Q: What surface does this minibinder cover on its target, bacteriophage lambda head decoration protein D from Pseudovibrio?

A: It covers a patch of strands and loops, with nonpolar side chains, exposed backbone and some charges. All structures and outcomes here are computed predictions, not laboratory measurements.

Q: The target sequence is: MSHLAGSLNHGPSPVDNLHGGNVKTQPNTVAAGTYKRGQVLEYDSTNKVFVALNDASKASIVMPVGITLEADSSMGVYVQGDDFNLNEMHFGDLDAEVVKHALRGNGILARYWQVA

The starting binder is: SSSFYLDKKLIEEAYRYYRQEILYWFGMTEDQVKDPEELYKMAKKMDDEDKRRIIEFIEELLNQ

Folding the sequences together gives this model.
Amino acid sequence: MSHLAGSLNHGPSPVDNLHGGNVKTQPNTVAAGTYKRGQVLEYDSTNKVFVALNDASKASIVMPVGITLEADSSMGVYVQGDDFNLNEMHFGDLDAEVVKHALRGNGILARYWQVA
Amino acid sequence: SSSFYLDKKLIEEAYRYYRQEILYWFGMTEDQVKDPEELYKMAKKMDDEDKRRIIEFIEELLNQ
Repeated sequence: MSHLAGSLNHGPSPVDNLHGGNVKTQPNTVAAGTYKRGQVLEYDSTNKVFVALNDASKASIVMPVGITLEADSSMGVYVQGDDFNLNEMHFGDLDAEVVKHALRGNGILARYWQVA
Repeated sequence: SSSFYLDKKLIEEAYRYYRQEILYWFGMTEDQVKDPEELYKMAKKMDDEDKRRIIEFIEELLNQ
């Protein structure tokens, strides 16, 4: 890790308020579609790709960039993290407490950060 | 607007000095972005909000 986090390892990101702390990014296939940074995804086991979250209990990874994919694409995605901000995440009108619990089971700790 | 304009030279300079920081905070992998051209291509595909975020981040890093 570079020295960027040398003063604060668990503070807010310098780019936005999506996450602080440690995150792990891994490549995974994401289905064609339009996504936002912070969008929660689920695994479609039939098509073997990640898709926009439809079942809150299946929340598993977080899209790191807002993008429109014209085809199923290998993308870096957040697969672990110790301090994600639910205020900046996108899961439509699904139950946030169910999403939070499911994400915890997949190694993504999310909470509401205090709004100033 | 100029807030999401992608200056290729700015991207190349940022990659040279701050590749790991950029990849980390924007959830990219080294396989995805192997050189400054690939970072530029990825940034160009981002939506306007993330283009602005990455430009602002890069400007902050290079302002040291």

How do they meet?

A: Binder Tyr24, Trp25 and Phe26, in the first helix, lie against target residues including Val15, His19 and Val23. Binder Thr29 meets target Pro27, and binder Lys45 and Asp47 meet target Ile67 and Gly66. The third helix faces target Pro14, Val15, Asp16 and Arg37.

Q: Taking that as the incumbent, what happens with binder Glu21 to Lys, Lys45 to Asn and Asp50 to Tyr?

A: The mutant scores far below it and cannot be placed reliably on the target. Previously, Glu21 had no consistent contact, Lys45 touched target Ile67, and Asp50 lay against target Arg37 while hydrogen-bonding to the target's Gly66 backbone. Losing an acid beside arginine may hurt, but no substitution is isolated.

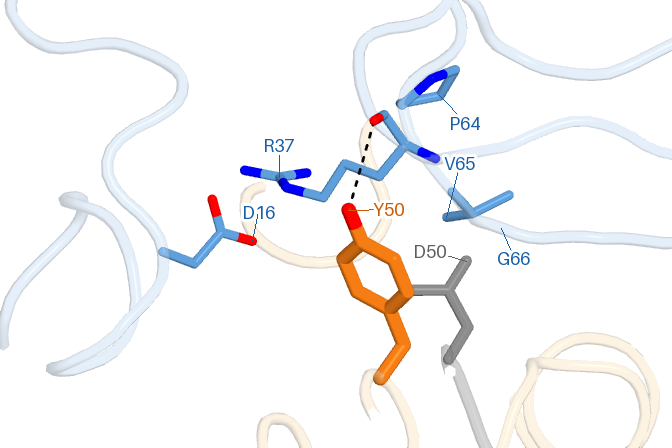
Binder Asp50 to Tyr, old side chain gray and new orange, with target Asp16, Arg37 and Gly66 in blue. Dashes in these pictures mark polar contacts in a single prediction; the text counts only contacts that most of the models share.

Q: What about Gln32 to Lys?

A: The calculation strongly disfavors it. This loop glutamine only grazed target Ser74, Met75 and Gly76. Lysine rests on target Pro27, the binder shifts, and its Trp25 loses target Pro14 and His19, which may explain the drop.

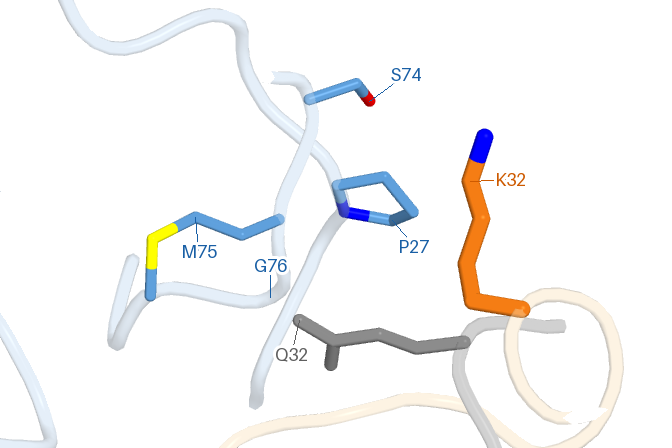
Binder Gln32 to Lys, with target Pro27, Ser74, Met75 and Gly76.

Q: And Gln32 to Asn?

A: It scores above the incumbent and replaces it. Asparagine sits against target Pro27 and Met75 and hydrogen-bonds to the target's Ser74 backbone. The shorter amide seems better placed for this strand than glutamine was.

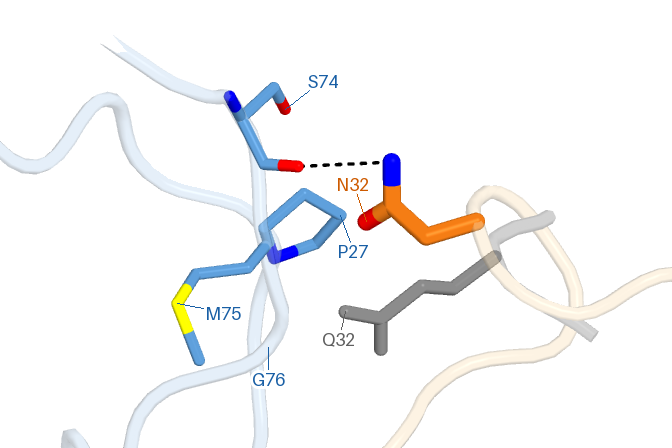
Binder Gln32 to Asn, with target Pro27, Ser74, Met75 and Gly76.

Q: How does Thr29 to Asp fare, in the same loop?

A: It is favored and carried forward. Threonine lay along target Thr25, Gln26 and Pro27. Aspartate keeps Pro27 and hydrogen-bonds to the backbone of target Gly76, while binder Asn32 settles against target Ser74. A carboxylate readily accepts backbone hydrogen bonds, so it may anchor the loop.

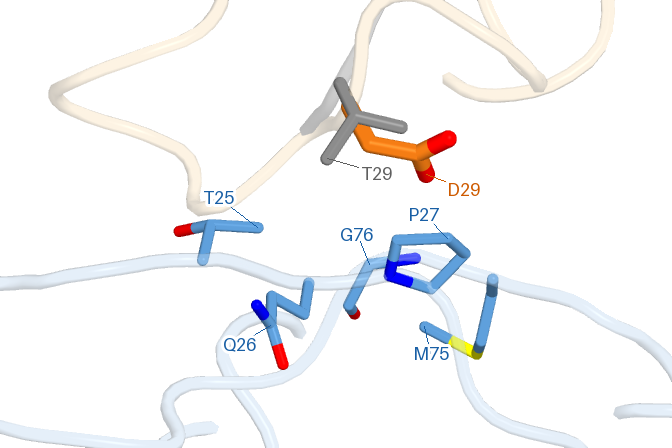
Binder Thr29 to Asp, with target Thr25, Pro27 and Gly76.

Q: What does Lys45 to Leu do, in the second helix?

A: It scores about level, so the incumbent stays. Either side chain rests against target Ile67, suggesting that this contact does not need the charge.

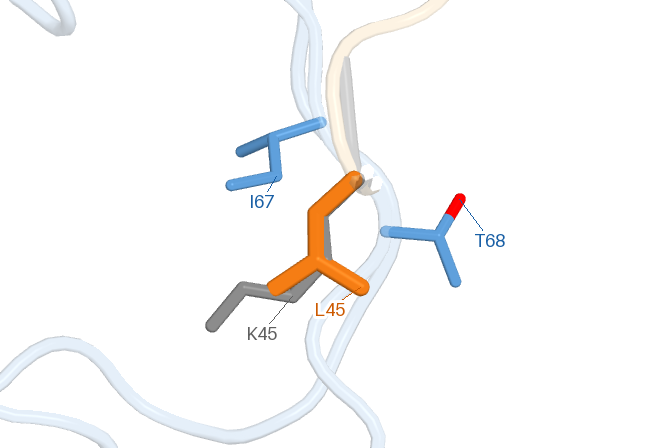
Binder Lys45 to Leu, with target Ile67 and Thr68.

Q: And Arg53 to Glu, in the third helix?

A: This is heavily disfavored, and no dependable arrangement emerges. Arginine formed a salt bridge with target Asp16, despite lying near the positive target Arg37. Glutamate would face Asp16 with a like charge, which probably outweighs any attraction to Arg37.

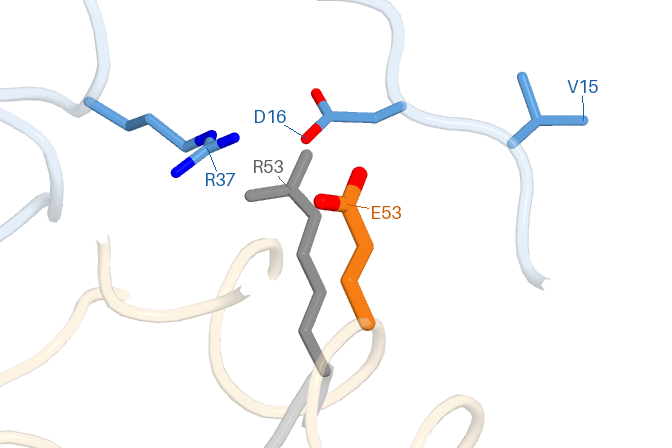
Binder Arg53 to Glu, with target Val15, Asp16 and Arg37.

Q: What comes of Met28 to Tyr?

A: It scores far below the incumbent. The loop methionine just brushed target Thr25, whereas tyrosine meets target Met75 and the binder moves. Contacts form with target Ile67 and Thr68, but hydrogen bonds vanish from binder Tyr24 to target Gly21 and Val23, and from binder Trp25 to target Tyr78. The ring may pull the first helix out of place.

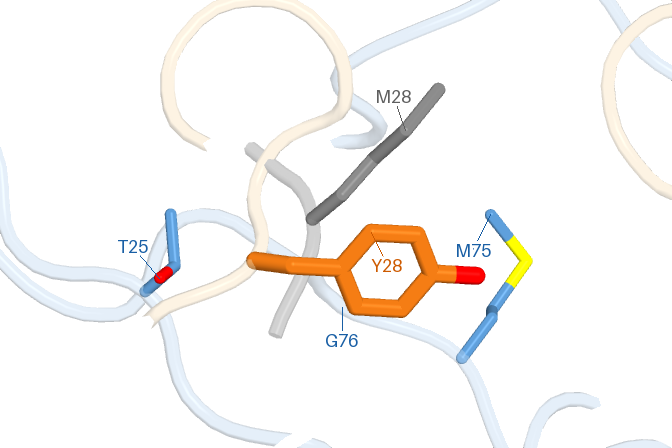
Binder Met28 to Tyr, the old binder overlaid on the new pose, with target Thr25, Met75 and Gly76.

Q: How about Asp31 to Leu?

A: The result is essentially a tie, and Asp31 stays. Both residues only skim target Pro27, so this loop position appears peripheral.

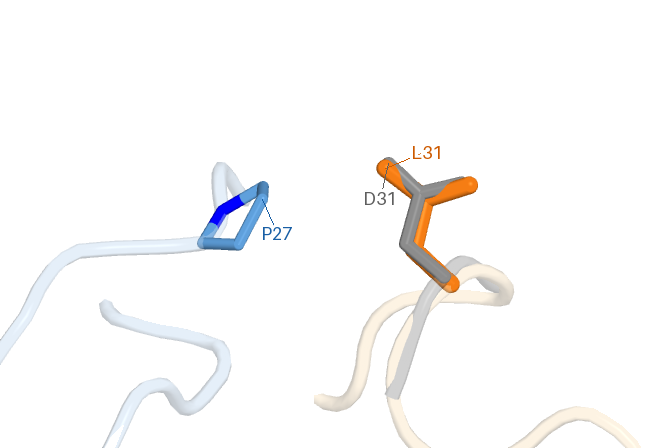
Binder Asp31 to Leu, with target Pro27.

Q: What of Leu10 to Ile, Phe57 to Tyr and Ile58 to Met together?

A: The calculation favors this mutant, which becomes the incumbent. Tyr57, in the third helix, covers target Pro14 and Val15 as phenylalanine did, and positions 10 and 58 have no persistent target contact before or after. The backbones of binder Gly27 and Lys45 gain hydrogen bonds to target Tyr78 and Thr68, respectively, though some loop packing is lost. No single substitution can take the credit.

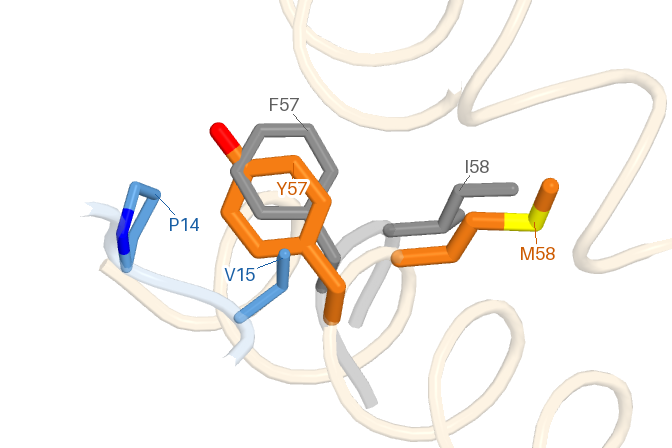
Binder Phe57 to Tyr and Ile58 to Met, with target Pro14 and Val15.

Q: And Gly27 to Asn, Asp29 to Leu and Arg53 to Lys?

A: Together they are strongly disfavored. Asn27 hydrogen-bonds to target Thr25 in place of glycine's bond to target Tyr78, and Leu29 loses target Pro27 and Gly76. Lys53 keeps the salt bridge to target Asp16 but not arginine's bond to the target's Val15 backbone. Any of these losses could contribute.

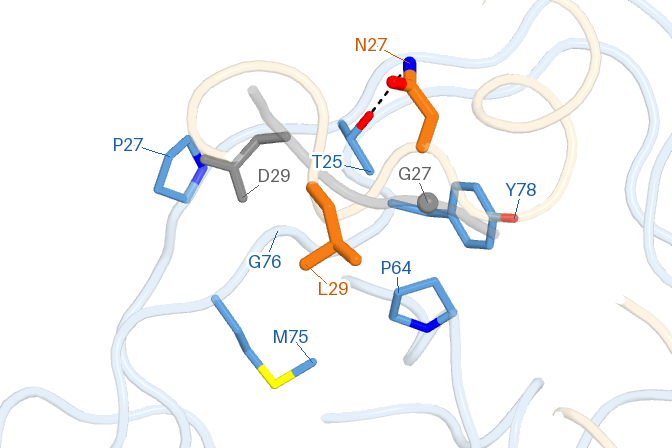
Binder Gly27 to Asn and Asp29 to Leu, with target Thr25, Pro27, Gly76 and Tyr78.

Q: What happens with Phe26 to Ile?

A: It falls far below the incumbent. Phenylalanine spanned target Val15 and Val65, but isoleucine reaches only Val65. Binder Trp25 also loses target His19, and binder Gly27 its bond to target Tyr78. Being nonpolar is apparently not enough without the ring's reach.

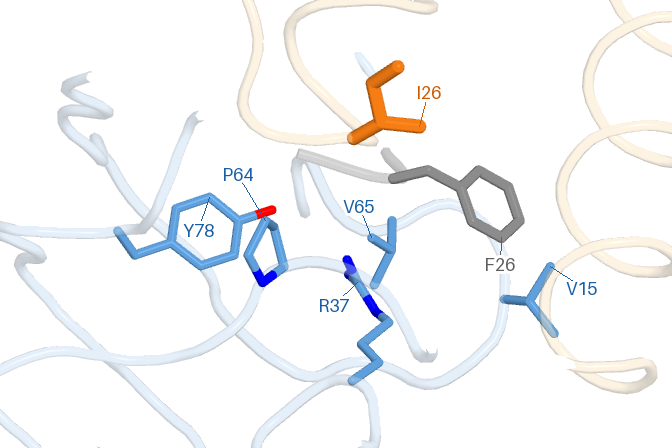
Binder Phe26 to Ile, with target Val15, Val65 and Tyr78.

Q: How does Trp25 to Leu fare?

A: The calculation disfavors it by a wide margin. Tryptophan lay across target Ser13, Pro14, Val15 and His19, its backbone hydrogen-bonding to target Arg37 and Tyr78. Leucine holds no stable contact, and the binder shifts. It is probably too small to cover this target loop.

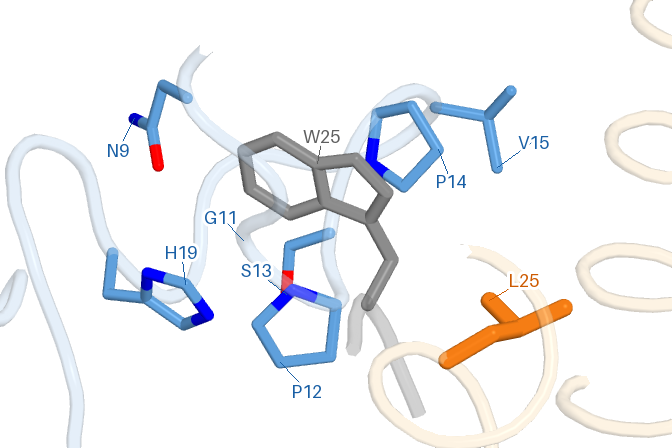
Binder Trp25 to Leu, with target Ser13, Pro14, Val15 and His19.

Q: And Trp25 to Pro?

A: That also scores far below the incumbent. The binder docks differently, with proline against target Pro64 and Val65 and backbone-bonded to target Gly76. Proline lacks tryptophan's broad face and may also distort the helix.

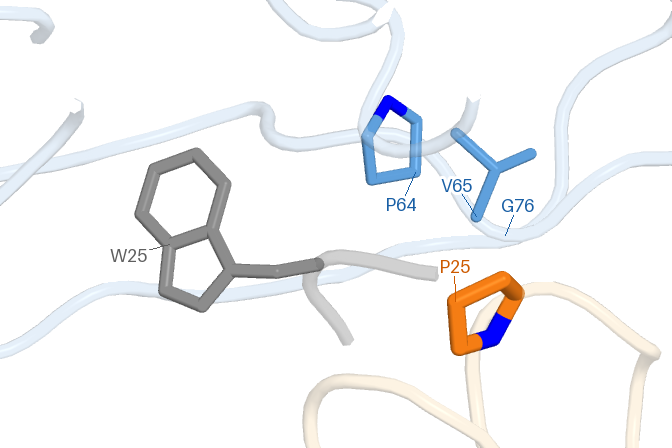
Binder Trp25 to Pro, the old binder overlaid on the new pose, with target Pro64, Val65 and Gly76.

Q: What about Asp29 to Tyr?

A: It is disfavored, though less severely. Tyrosine keeps target Pro27 and adds target Thr25, but lacks aspartate's bond to target Gly76, and binder Asn32 loses its bond to target Ser74. Extra packing seems a poor trade for these hydrogen bonds.

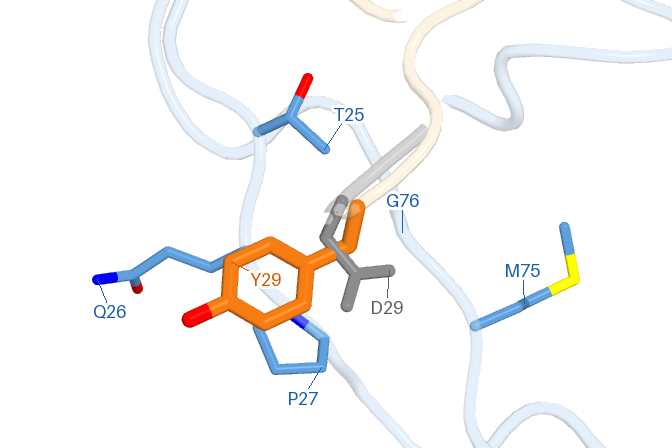
Binder Asp29 to Tyr, with target Thr25, Pro27 and Gly76.

Q: How do Gln20 to Lys, Trp25 to Glu and Lys45 to Leu do together?

A: The mutant scores far below the incumbent. Position 20 still has no regular contact, and position 45 keeps target Ile67 and Thr68. Glu25 gives up tryptophan's packing and merely grazes target Arg37 and Tyr78. It is the likeliest cause, though it is not tested alone.

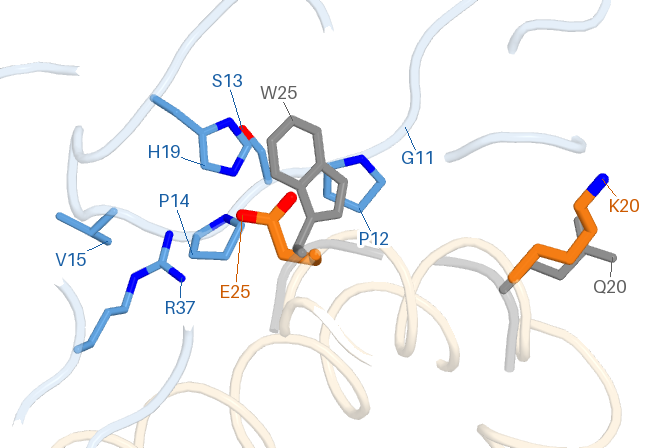
Binder Trp25 to Glu and Gln20 to Lys, with target Pro14, Val15, His19 and Arg37.

Q: And Met28 to Phe, Asn32 to Leu and Tyr57 to Trp?

A: This combination is heavily disfavored. Phe28, like methionine, hardly meets the target. Leu32 touches target Ser74 without asparagine's hydrogen bond, and Trp57 leaves target Val15 while bonding to the target's Pro12 backbone. The binder shifts, its Trp25 losing target Val15 and Arg37. The blame cannot be apportioned.

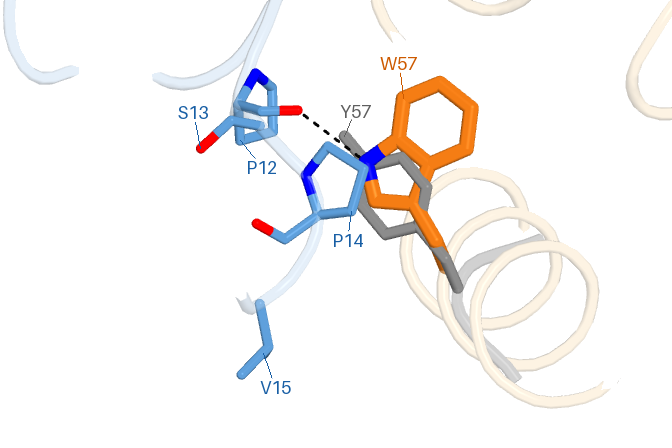
Binder Tyr57 to Trp, with target Pro12, Pro14 and Val15.

Q: What does Trp25 to Arg do?

A: It lands far below the incumbent. Arginine makes only glancing contacts around tryptophan's site, the binder shifts, and its Phe26 loses target Val15. A long, flexible, charged chain seems unable to stand in for the flat ring system.

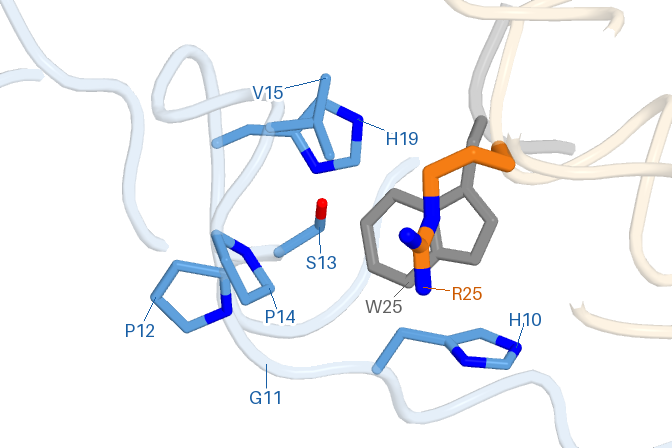
Binder Trp25 to Arg, with target His10, Gly11, Ser13 and His19.

Q: And Phe26 to Tyr?

A: The calculation strongly disfavors it. Tyrosine still spans target Val15 and Val65, although binder Arg53 loses its bond to the target's Val15 backbone. The hydroxyl may be awkward in this nonpolar spot, but the contacts do not explain so large a drop.

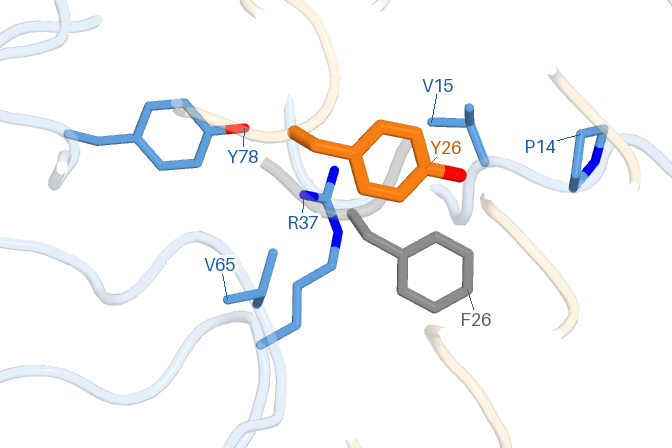
Binder Phe26 to Tyr, with target Val15, Arg37, Val65 and Tyr78.

Q: Which design is best overall?

A: The incumbent carrying Leu10 to Ile, Thr29 to Asp, Gln32 to Asn, Phe57 to Tyr and Ile58 to Met. It scores far above the start, with a confidently predicted interface.

Its sequence is: SSSFYLDKKIIEEAYRYYRQEILYWFGMDEDNVKDPEELYKMAKKMDDEDKRRIIEYMEELLNQ

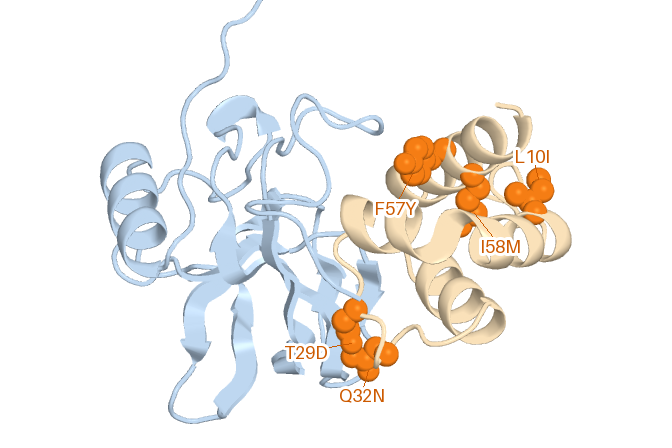
The final complex, target pale blue and binder pale orange, with side chains that differ from the start as orange spheres.

Q: So what does this target want from a binder?

A: The predictions favor an aromatic anchor: binder Trp25 across the target loop around Pro14 and His19, and binder Phe26 spanning target Val15 and Val65. Beside them, binder Tyr24, never substituted, bonds to target backbone. They also favor short polar loop residues, binder Asp29 and Asn32, hydrogen-bonding to target Gly76 and Ser74. In the third helix, the preferred design pairs Arg53 with target Asp16 and lays Tyr57 over target Pro14 and Val15.

Binder positions 31 and 45 each tolerate leucine. The predictions argue against replacing Trp25, even conservative changes at Phe26, reversing the charge at 53, tyrosine at 28 or 29, and lysine at 32.